# Shaping a nanobody against a bacterial AMMECR1 domain protein

The target is a bacterial AMMECR1 domain-containing protein, possibly one domain of a longer chain. Its site spans strands, helices and loops, mixing nonpolar surfaces with acidic and basic side chains.

Target sequence: MLNQEEQQKLLNICKQTVEEYIKNNNILDWQIDDQNLNAHMGAFVSIYNKKELRGCVGMIKPQKPLWQTICDIAIAAATEDNRFISIQKDELIDLTYEINVLSVPKKINNWQDIILGIHGVIIKKGFRSGVFLPGVAADTGWGLEEFLSQLCYQKADLPPDAYKNDPEVEISIFTTQIIK

Starting binder, a 125-residue nanobody: EVQLLESGGGLVQPGGSLRLSCAASGRTSSIFAMGWFRQAPGKGREFVATIHLNGGSTYYGDSVKGRFTISRDNSKNTAYLQMNSLRAEDTAVYYCAASESPSYFTDNGNYYDYWGQGTQVTVSS

Computed backbone of the complex, before any changes:
């Protein structure tokens, strides 16, 4: 769990990285000594312009310190989310950022152990995979079976009932710390 | 459409090196990431490496980290995979892939929209 000072530092890293990249095509280098900000944790970055989503990119399997992962995925959220045109210089003043820091995913044997609203869920079979963050259930109003069917079908390109009928499917859960 | 053409595969001794190239042609301005997957006979496709074209971020599969390096030349729309310290288990067909969308799973093949036909790498004494 990140404390408030670490959360504010991470938000500042995210914001400054996006602004510098968009303004100057430059990637900031940071000197971070904090142990938690150097831990290998997964994360998502969401960028909003006046409450409208402009990009959302994450990294579930971190290979770098958290602060570096945030730099990578912040640039990706700003410029590589093909649902949206890249963030423009004149938008920067209106942007807000949300960071979700992920716990290490834990494999589970029974999909019924998933707690909507608390658990994010990863479903995987071979190279097919998908993830929902914990908040998706509240945003959609889905119950657990609909939530898992949509995860299979829409995110993992699997049959809607794969979570309960396919023994090769792996299900993992995680929790998030929201920073905004 | 985007077309991907791999080159640089071949036969190499254990401990040797190879450099693969993947040239992208067509509507390449829509590509945000290029990467490599591999498939050994009788096995599923395995993530090898990816590079994001904005910012230059790189990611690797666990089995190749520290031995393989992905890079790019955006002026040529080409990604490279430098493979060092090759082992018999690296023997596979290597596929270049390209993505128009970011991915929160770098090893997720669903992220990649375009695929090459593959180039064979064989590591044998």
């Amino acid at each position: 769990m990140l404390n408030q000072e670490e959360q504010q530092k991470l938000l500042n890293i995210c914001k400054q990285t996006v602004e510098e990249y968009i303004k100057n095509n430059n990637i900031l280098d940071w000197q971070i000594d904090d142990q938690n900000l150097n831990a290998h944790m997964g994360a998502f970055v969401s960028i909003y312009n006046k409450k409208e989503l402009r990009g959302c990119v994450g990294m579930i399997k971190p290979q770098k310190p958290l602060w570096q992962t945030i730099c990578d995925i912040a640039i990706a959220a700003a410029t590589e989310d093909n649902r949206f045109i890249s963030i423009q210089k004149d938008e920067l003043i209106d942007l807000t950022y949300e960071i979700n820091v992920l716990s290490v995913p834990k494999k589970i044997n029974n999909w019924q152990d998933i707690i909507l609203g608390i658990h994010g869920v990863i479903i995987k079979k071979g190279f097919r995979s998908g993830v929902f963050l914990p908040g998706v259930a509240a945003d959609t109003g889905w119950g657990l079976e609909e939530f898992l069917s949509q995860l299979c079908y829409q995110k993992a390109d699997l049959p809607p009932d794969a979570y309960k009928n396919d023994p090769e499917v792996e299900i993992s859960i995680f929790t998030t710390q929201i920073i905004k | 459409e985007v077309q991907l053409l791999e080159s640089g595969g071949g036969l190499v001794q254990p401990g040797g090196s190879l450099r693969l190239s993947c040239a992208a042609s067509g509507r390449t301005s829509s590509i945000f990431a290029m990467g490599w997957f591999r498939q050994a006979p009788g096995k599923g496709r395995e993530f090898v490496a990816t590079i994001h074209l904005n910012g230059g971020s790189t990611y690797y599969g666990d089995s190749v980290k520290g031995r393989f390096t992905i890079s790019r030349d955006n002026s040529k729309n080409t990604a490279y995979l430098q493979m060092n310290s090759l082992r018999a288990e690296d023997t596979a067909v290597y596929y270049c892939a390209a993505s128009e969308s970011p991915s929160y799973f770098t090893d997720n093949g669903n992220y990649y929209d375009y695929w090459g036909q593959g180039t064979q790498v064989t590591v044998s004494s």

Numbering runs sequentially along each chain and follows no antibody scheme. All structures and binding outcomes here are computed, and none has been tested by experiment.

## Candidate 1

Q: Should we prioritize N to H at position 54, S to H at 101 and F to E at 105?

A: No, predicted binding falls. In the starting binder, N54 hydrogen-bonds to target T79 and E80, S101 bonds to target N82, and F105 rests against target I60 and V131. Putting a charge on that nonpolar pair is plausibly costly, but the candidate cannot be reliably placed and no substitution is isolated.

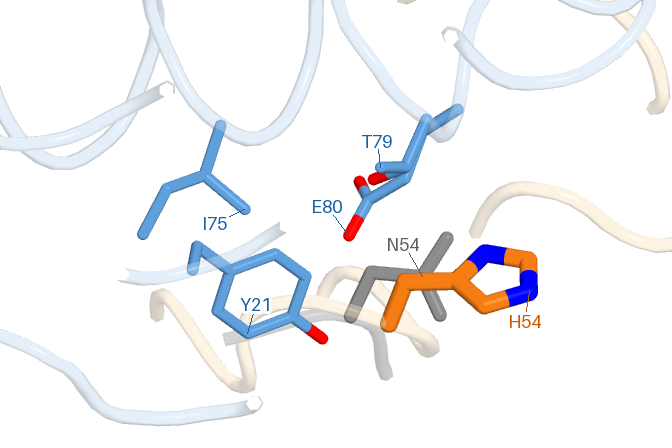
N to H at position 54, with the old side chain gray, the new one orange and target Y21, I75, T79 and E80 blue. Each close-up shows one of several predicted models, with close polar atoms joined by dashes; a bond that most other predictions lack is treated as absent in the text.

## Candidate 2

Q: Do Y to F at position 59, D to E at 107 and N to F at 110 improve on the running best?

A: No, this is a poorer predicted binder, with an uncertain pose. Binder Y59 hydrogen-bonds to target D72, which a phenylalanine ring cannot do. The substitutions might also disturb binder D107's salt bridge to target K61, or binder N110's glancing contact with target R128, A156 and D157.

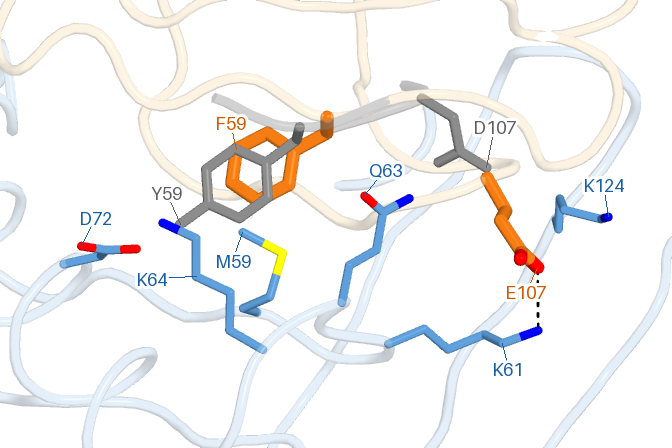
Y to F at position 59 and D to E at 107, with target M59, K61 and D72.

## Candidate 3

Q: With L to Q at position 53 and N to E at 110, is predicted binding stronger?

A: No, it is weaker. Binder L53 only brushes target E80, while binder N110 lies near target D157. Glutamate might be repelled there, though no dependable structure shows it.

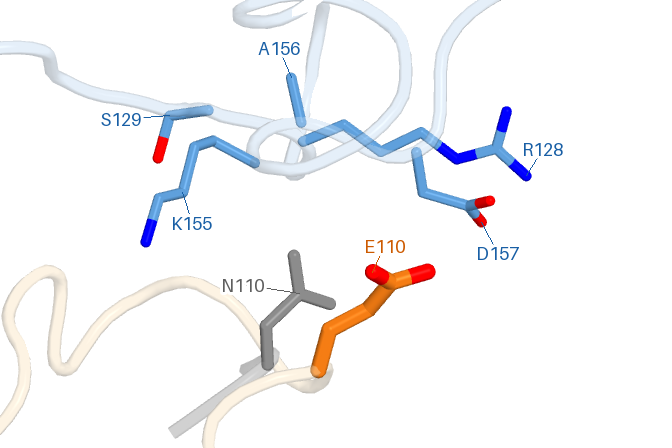
N to E at position 110, with target R128, A156 and D157.

## Candidate 4

Q: Should we prioritize N to R at position 54, G to F at 55 and N to D at 108?

A: No, binding is expected to drop. Binder N54 hydrogen-bonds to target T79 and E80, and binder N108 to target S129, while binder G55 grazes target Y21 and I27. Those bonds may be disrupted, but the new contacts are unresolved.

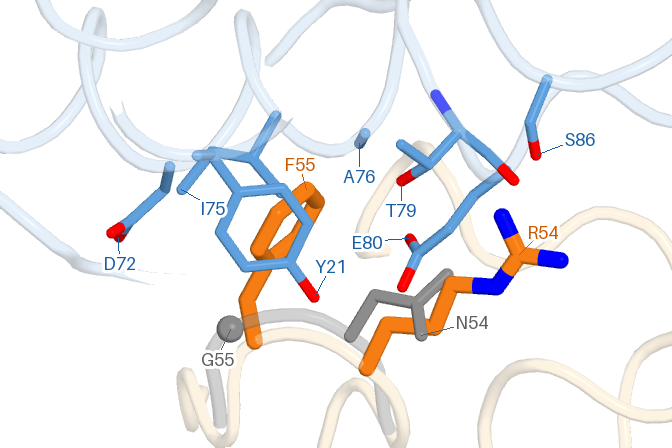
N to R at position 54 and G to F at 55, laid onto the earlier pose beside target Y21, T79 and E80.

## Candidate 5

Q: Does S to F at position 103 improve on the running best?

A: No, it gives a poorer predicted binder. S103, in the binder's third binding loop (CDR3), has no consistent target partner, and the candidate has no trustworthy pose. The contacts leave this result unexplained.

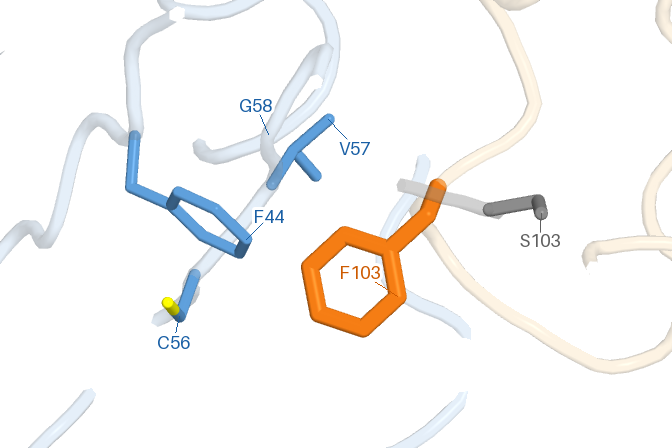
S to F at position 103, with target F44, C56, V57 and G58.

## Candidate 6

Q: Do S to T at position 101 and Y to L at 104 strengthen modelled binding?

A: No, modelled binding weakens. Binder S101 hydrogen-bonds to target N82, and binder Y104 lies against target F44 and G58. That strand surface may prefer a flat aromatic ring, but neither new side chain can be located with confidence.

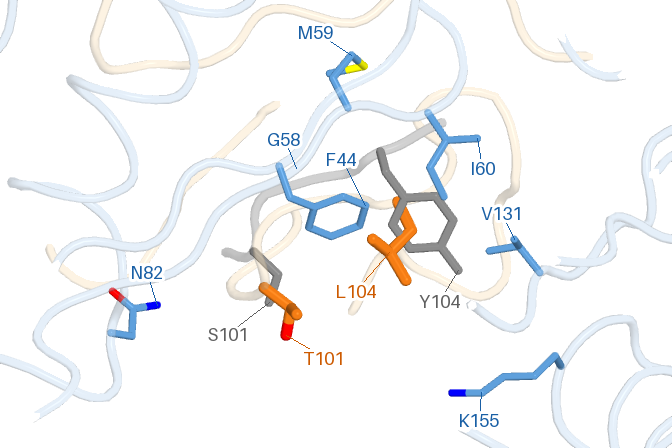
S to T at position 101 and Y to L at 104, with target F44, G58 and N82.

## Candidate 7

Q: Should we prioritize Y to W at position 59, P to I at 102 and G to W at 109?

A: No, computed binding falls. Binder Y59 fits against target M59, Q63, K64 and D72, and binder P102 against target V57 and E80; binder G109 has no regular partner. Added bulk or the loss of proline's rigidity could be responsible, though no clear pose emerges.

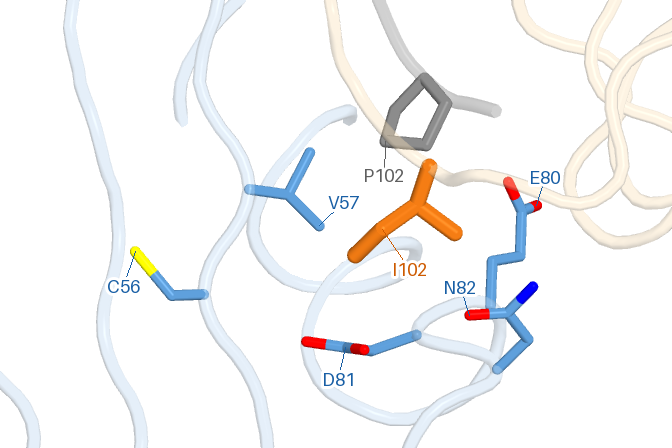
P to I at position 102, with target V57, E80 and N82.

## Candidate 8

Q: Is the version with L to I at position 53 better than the running best?

A: No, it is predicted to bind more poorly, and its placement is uncertain. Binder L53, in CDR2, hardly reaches target E80, so direct contacts offer little explanation.

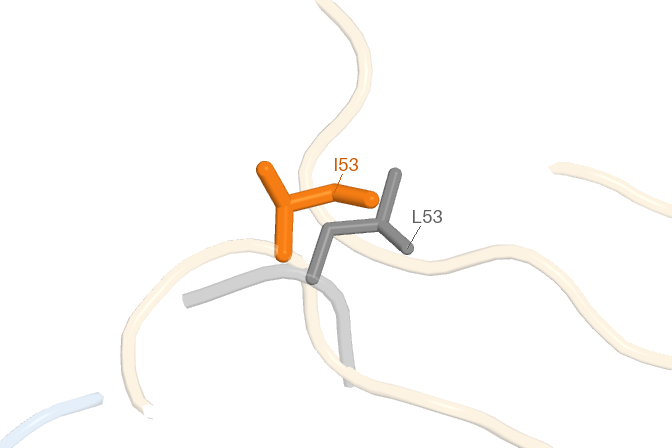
L to I at position 53, with no target residue close enough to draw.

## Candidate 9

Q: Do F to Y at position 32, N to K at 54 and F to A at 105 make a stronger predicted binder?

A: No, a weaker one is predicted. Binder F32, in CDR1, leans on target E80 and N82, and binder N54 also engages E80. Alanine at 105 removes the ring covering target I60 and V131, a possible cause that the unresolved pose cannot confirm.

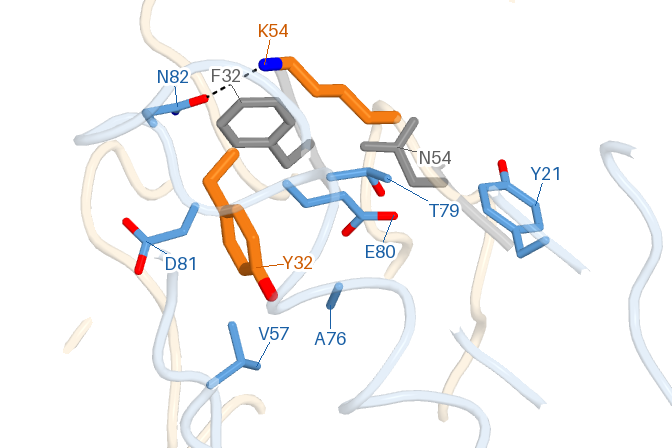
F to Y at position 32 and N to K at 54, with target T79, E80 and N82.

## Candidate 10

Q: Should we prioritize H to F at position 52?

A: No, predicted binding declines. Binder H52, in CDR2, both touches and hydrogen-bonds to target E80. Phenylalanine keeps a ring but lacks the nitrogens, so the bond probably matters, although the new arrangement is uncertain.

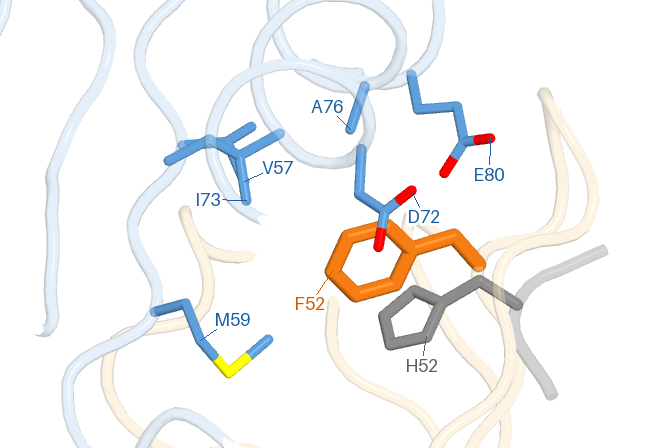
H to F at position 52, with target V57, A76 and E80.

## Candidate 11

Q: Do F to Q at position 105, D to N at 107 and N to H at 110 improve on the running best?

A: No, this is a poorer modelled binder. It gives up the ring on target I60 and V131 and the charge paired with target K61, and alters a light contact near target D157. Without a reliable pose, any of these could contribute.

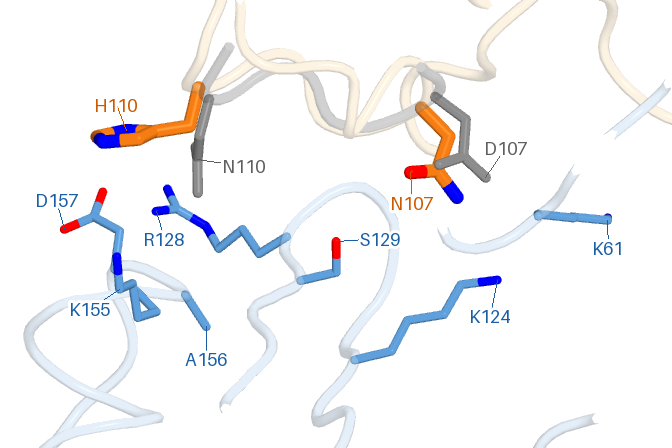
D to N at position 107 and N to H at 110, with target K61, R128 and D157.

## Candidate 12

Q: Does N to S at position 108 make a stronger predicted binder?

A: Yes, predicted binding is far stronger, and this becomes the running best. Asparagine hydrogen-bonds to both the backbone and side chain of target S129. Serine keeps the side-chain bond and nestles against target R128 and S129.

Elsewhere, binder N110 gains hydrogen bonds to the backbones of target S129 and K155, and binder S103 pairs backbone to backbone with target G58. The shorter side chain seems to let CDR3 seat more closely.

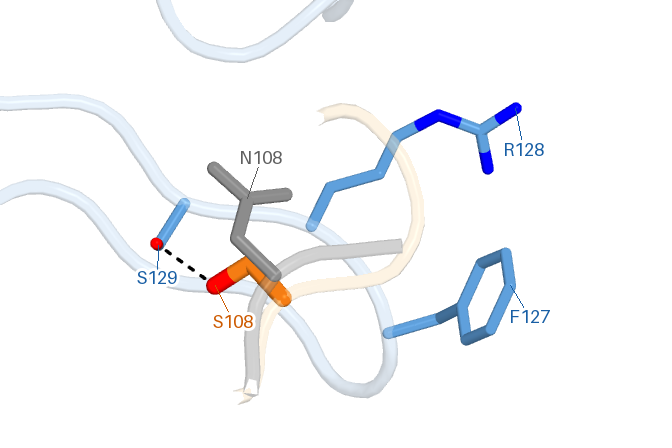
N to S at position 108, with target F127, R128 and S129.

## Candidate 13

Q: Should we prioritize F to V at position 32, G to I at 55 and Y to F at 104?

A: Yes, predicted binding rises, and all three carry forward. Binder I55 presses against target D72 and I75, where glycine only skims the surface. Binder V32 retains target E80 but leaves N82. Binder F104 lies on target V57 and G58, giving up tyrosine's bond to S129 and its contacts with F44, I60 and V131.

Binder N54 also trades its earlier contacts for a new hydrogen bond to target E80, and binder S57 gains one to target K64. Added packing on the helix may help, but no substitution can take sole credit.

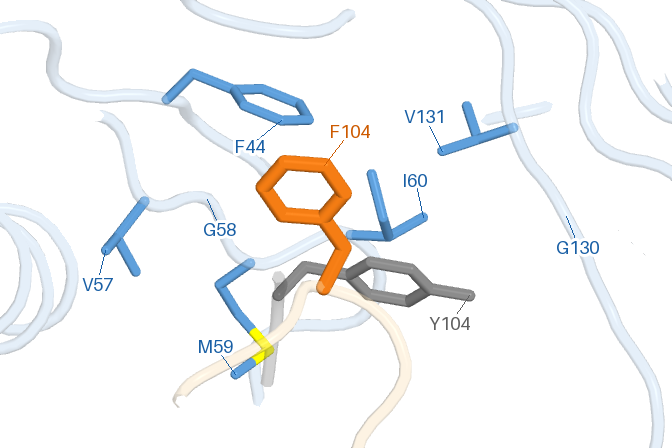
Y to F at position 104, with target F44, V57 and G58.

## Candidate 14

Q: Do I to P at position 55, F to N at 104 and G to A at 109 improve on the running best?

A: No, this is a far poorer predicted binder. Binder N104 loses the ring's hold on target V57 and G58, and binder P102 also leaves V57. Binder P55 keeps target I75 but swaps D72 for I27, while binder A109 preserves a backbone bond to target F127. Uncovering the strand is a likely cost, consistent with candidate 6.

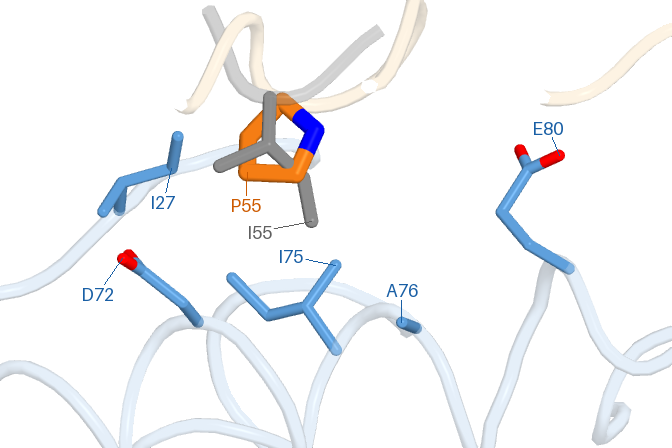
I to P at position 55, with target I27, D72 and I75.

## Candidate 15

Q: With S to F at position 103 and G to I at 109, is modelled binding stronger?

A: Yes, it is predicted to be stronger, and both join the running best. Where serine merely grazes target G58, binder F103 reaches target V57, M59, D72, I73 and A76, a largely nonpolar patch suited to a ring. Binder I109 keeps the backbone bond to target F127 and adds packing against F127 and R128. Binder F104 gains a backbone bond to target I60, although binder D107 loses a salt bridge to target K124.

Recall that F103 alone fares worse in candidate 5. Its value apparently depends on I109, the substitutions already carried forward, or both.

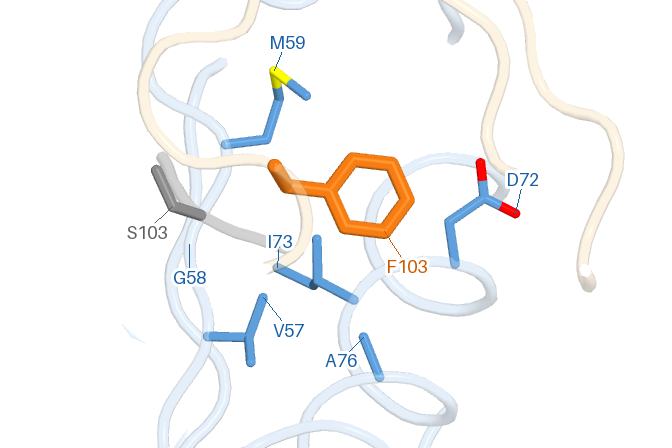
S to F at position 103, with the earlier binder laid onto this candidate's pose beside target V57, M59, I73 and A76.

## Candidate 16

Q: Should we prioritize F to Y at position 104, F to N at 105 and N to F at 110?

A: No, predicted binding falls sharply. Binder Y104 keeps its backbone bonds, but N105 abandons the surface of target I60, I122, G130 and V131. Binder F110 cannot reproduce asparagine's bonds to the backbones of target S129 and K155. Binder S108 and I109 lose their hydrogen bonds too, suggesting that this stretch of CDR3 loosens as a unit.

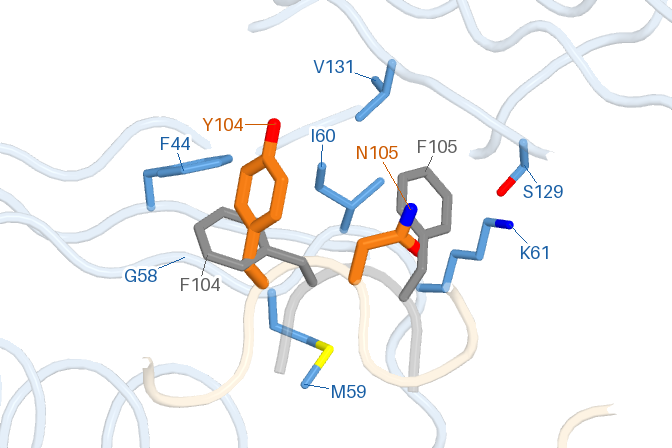
F to Y at position 104 and F to N at 105, with target F44, I60, S129 and V131.

## Candidate 17

Q: Is the version with I to R at position 55 and E to H at 100 better than the running best?

A: No, it is a far poorer predicted binder. Binder R55 keeps isoleucine's packing partners and adds salt bridges to target D72 and E80. Binder H100 makes a backbone hydrogen bond to target N82, which glutamate only brushes. Meanwhile, binder P102 and D107 lose packing against target E80 and K61, respectively. These contacts do not readily explain so large a drop, and they show that new salt bridges guarantee nothing.

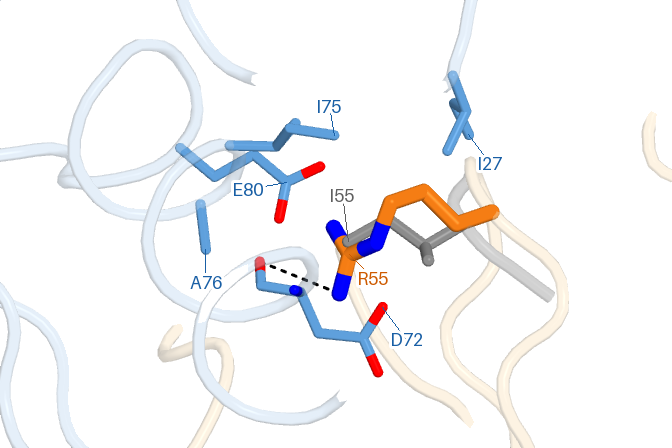
I to R at position 55, with target D72, I75 and E80.

## What the target wants

The overall best is candidate 15, predicted to bind far better than the start. It carries V32, I55, F103, F104, S108 and I109.

Final sequence: EVQLLESGGGLVQPGGSLRLSCAASGRTSSIVAMGWFRQAPGKGREFVATIHLNIGSTYYGDSVKGRFTISRDNSKNTAYLQMNSLRAEDTAVYYCAASESPFFFTDSINYYDYWGQGTQVTVSS

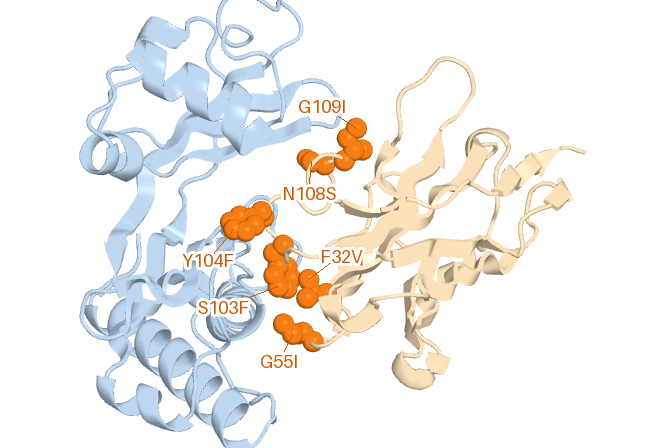
The whole final complex, with the target pale blue, the binder pale orange and side chains that differ from the start as orange spheres.

The predictions favor an aromatic core in CDR3. Binder F103 lies between target strand and helix, F104 covers target F44, V57 and G58 while pairing with the target backbone, and F105 covers target I60, I122 and V131. Beside this core, a small polar serine at binder position 108 is the only gain traced to a single substitution. Around it, binder D107 pairs with target K61, I109 rests on target F127 and R128, and N110 offers an amide to the target backbone.

In CDR2, the favored design keeps hydrogen-bonding H52 and N54 facing target E80, retains L53 and Y59, and sets nonpolar I55 against target I75.

The predictions disfavor phenylalanine at binder position 52, isoleucine at 53, and F103 added alone to the starting loop. Less certainly, because these come in combinations, they disfavor small or polar residues at 105, nonaromatic ones at 104, proline or arginine at 55, and replacing N54 or N110.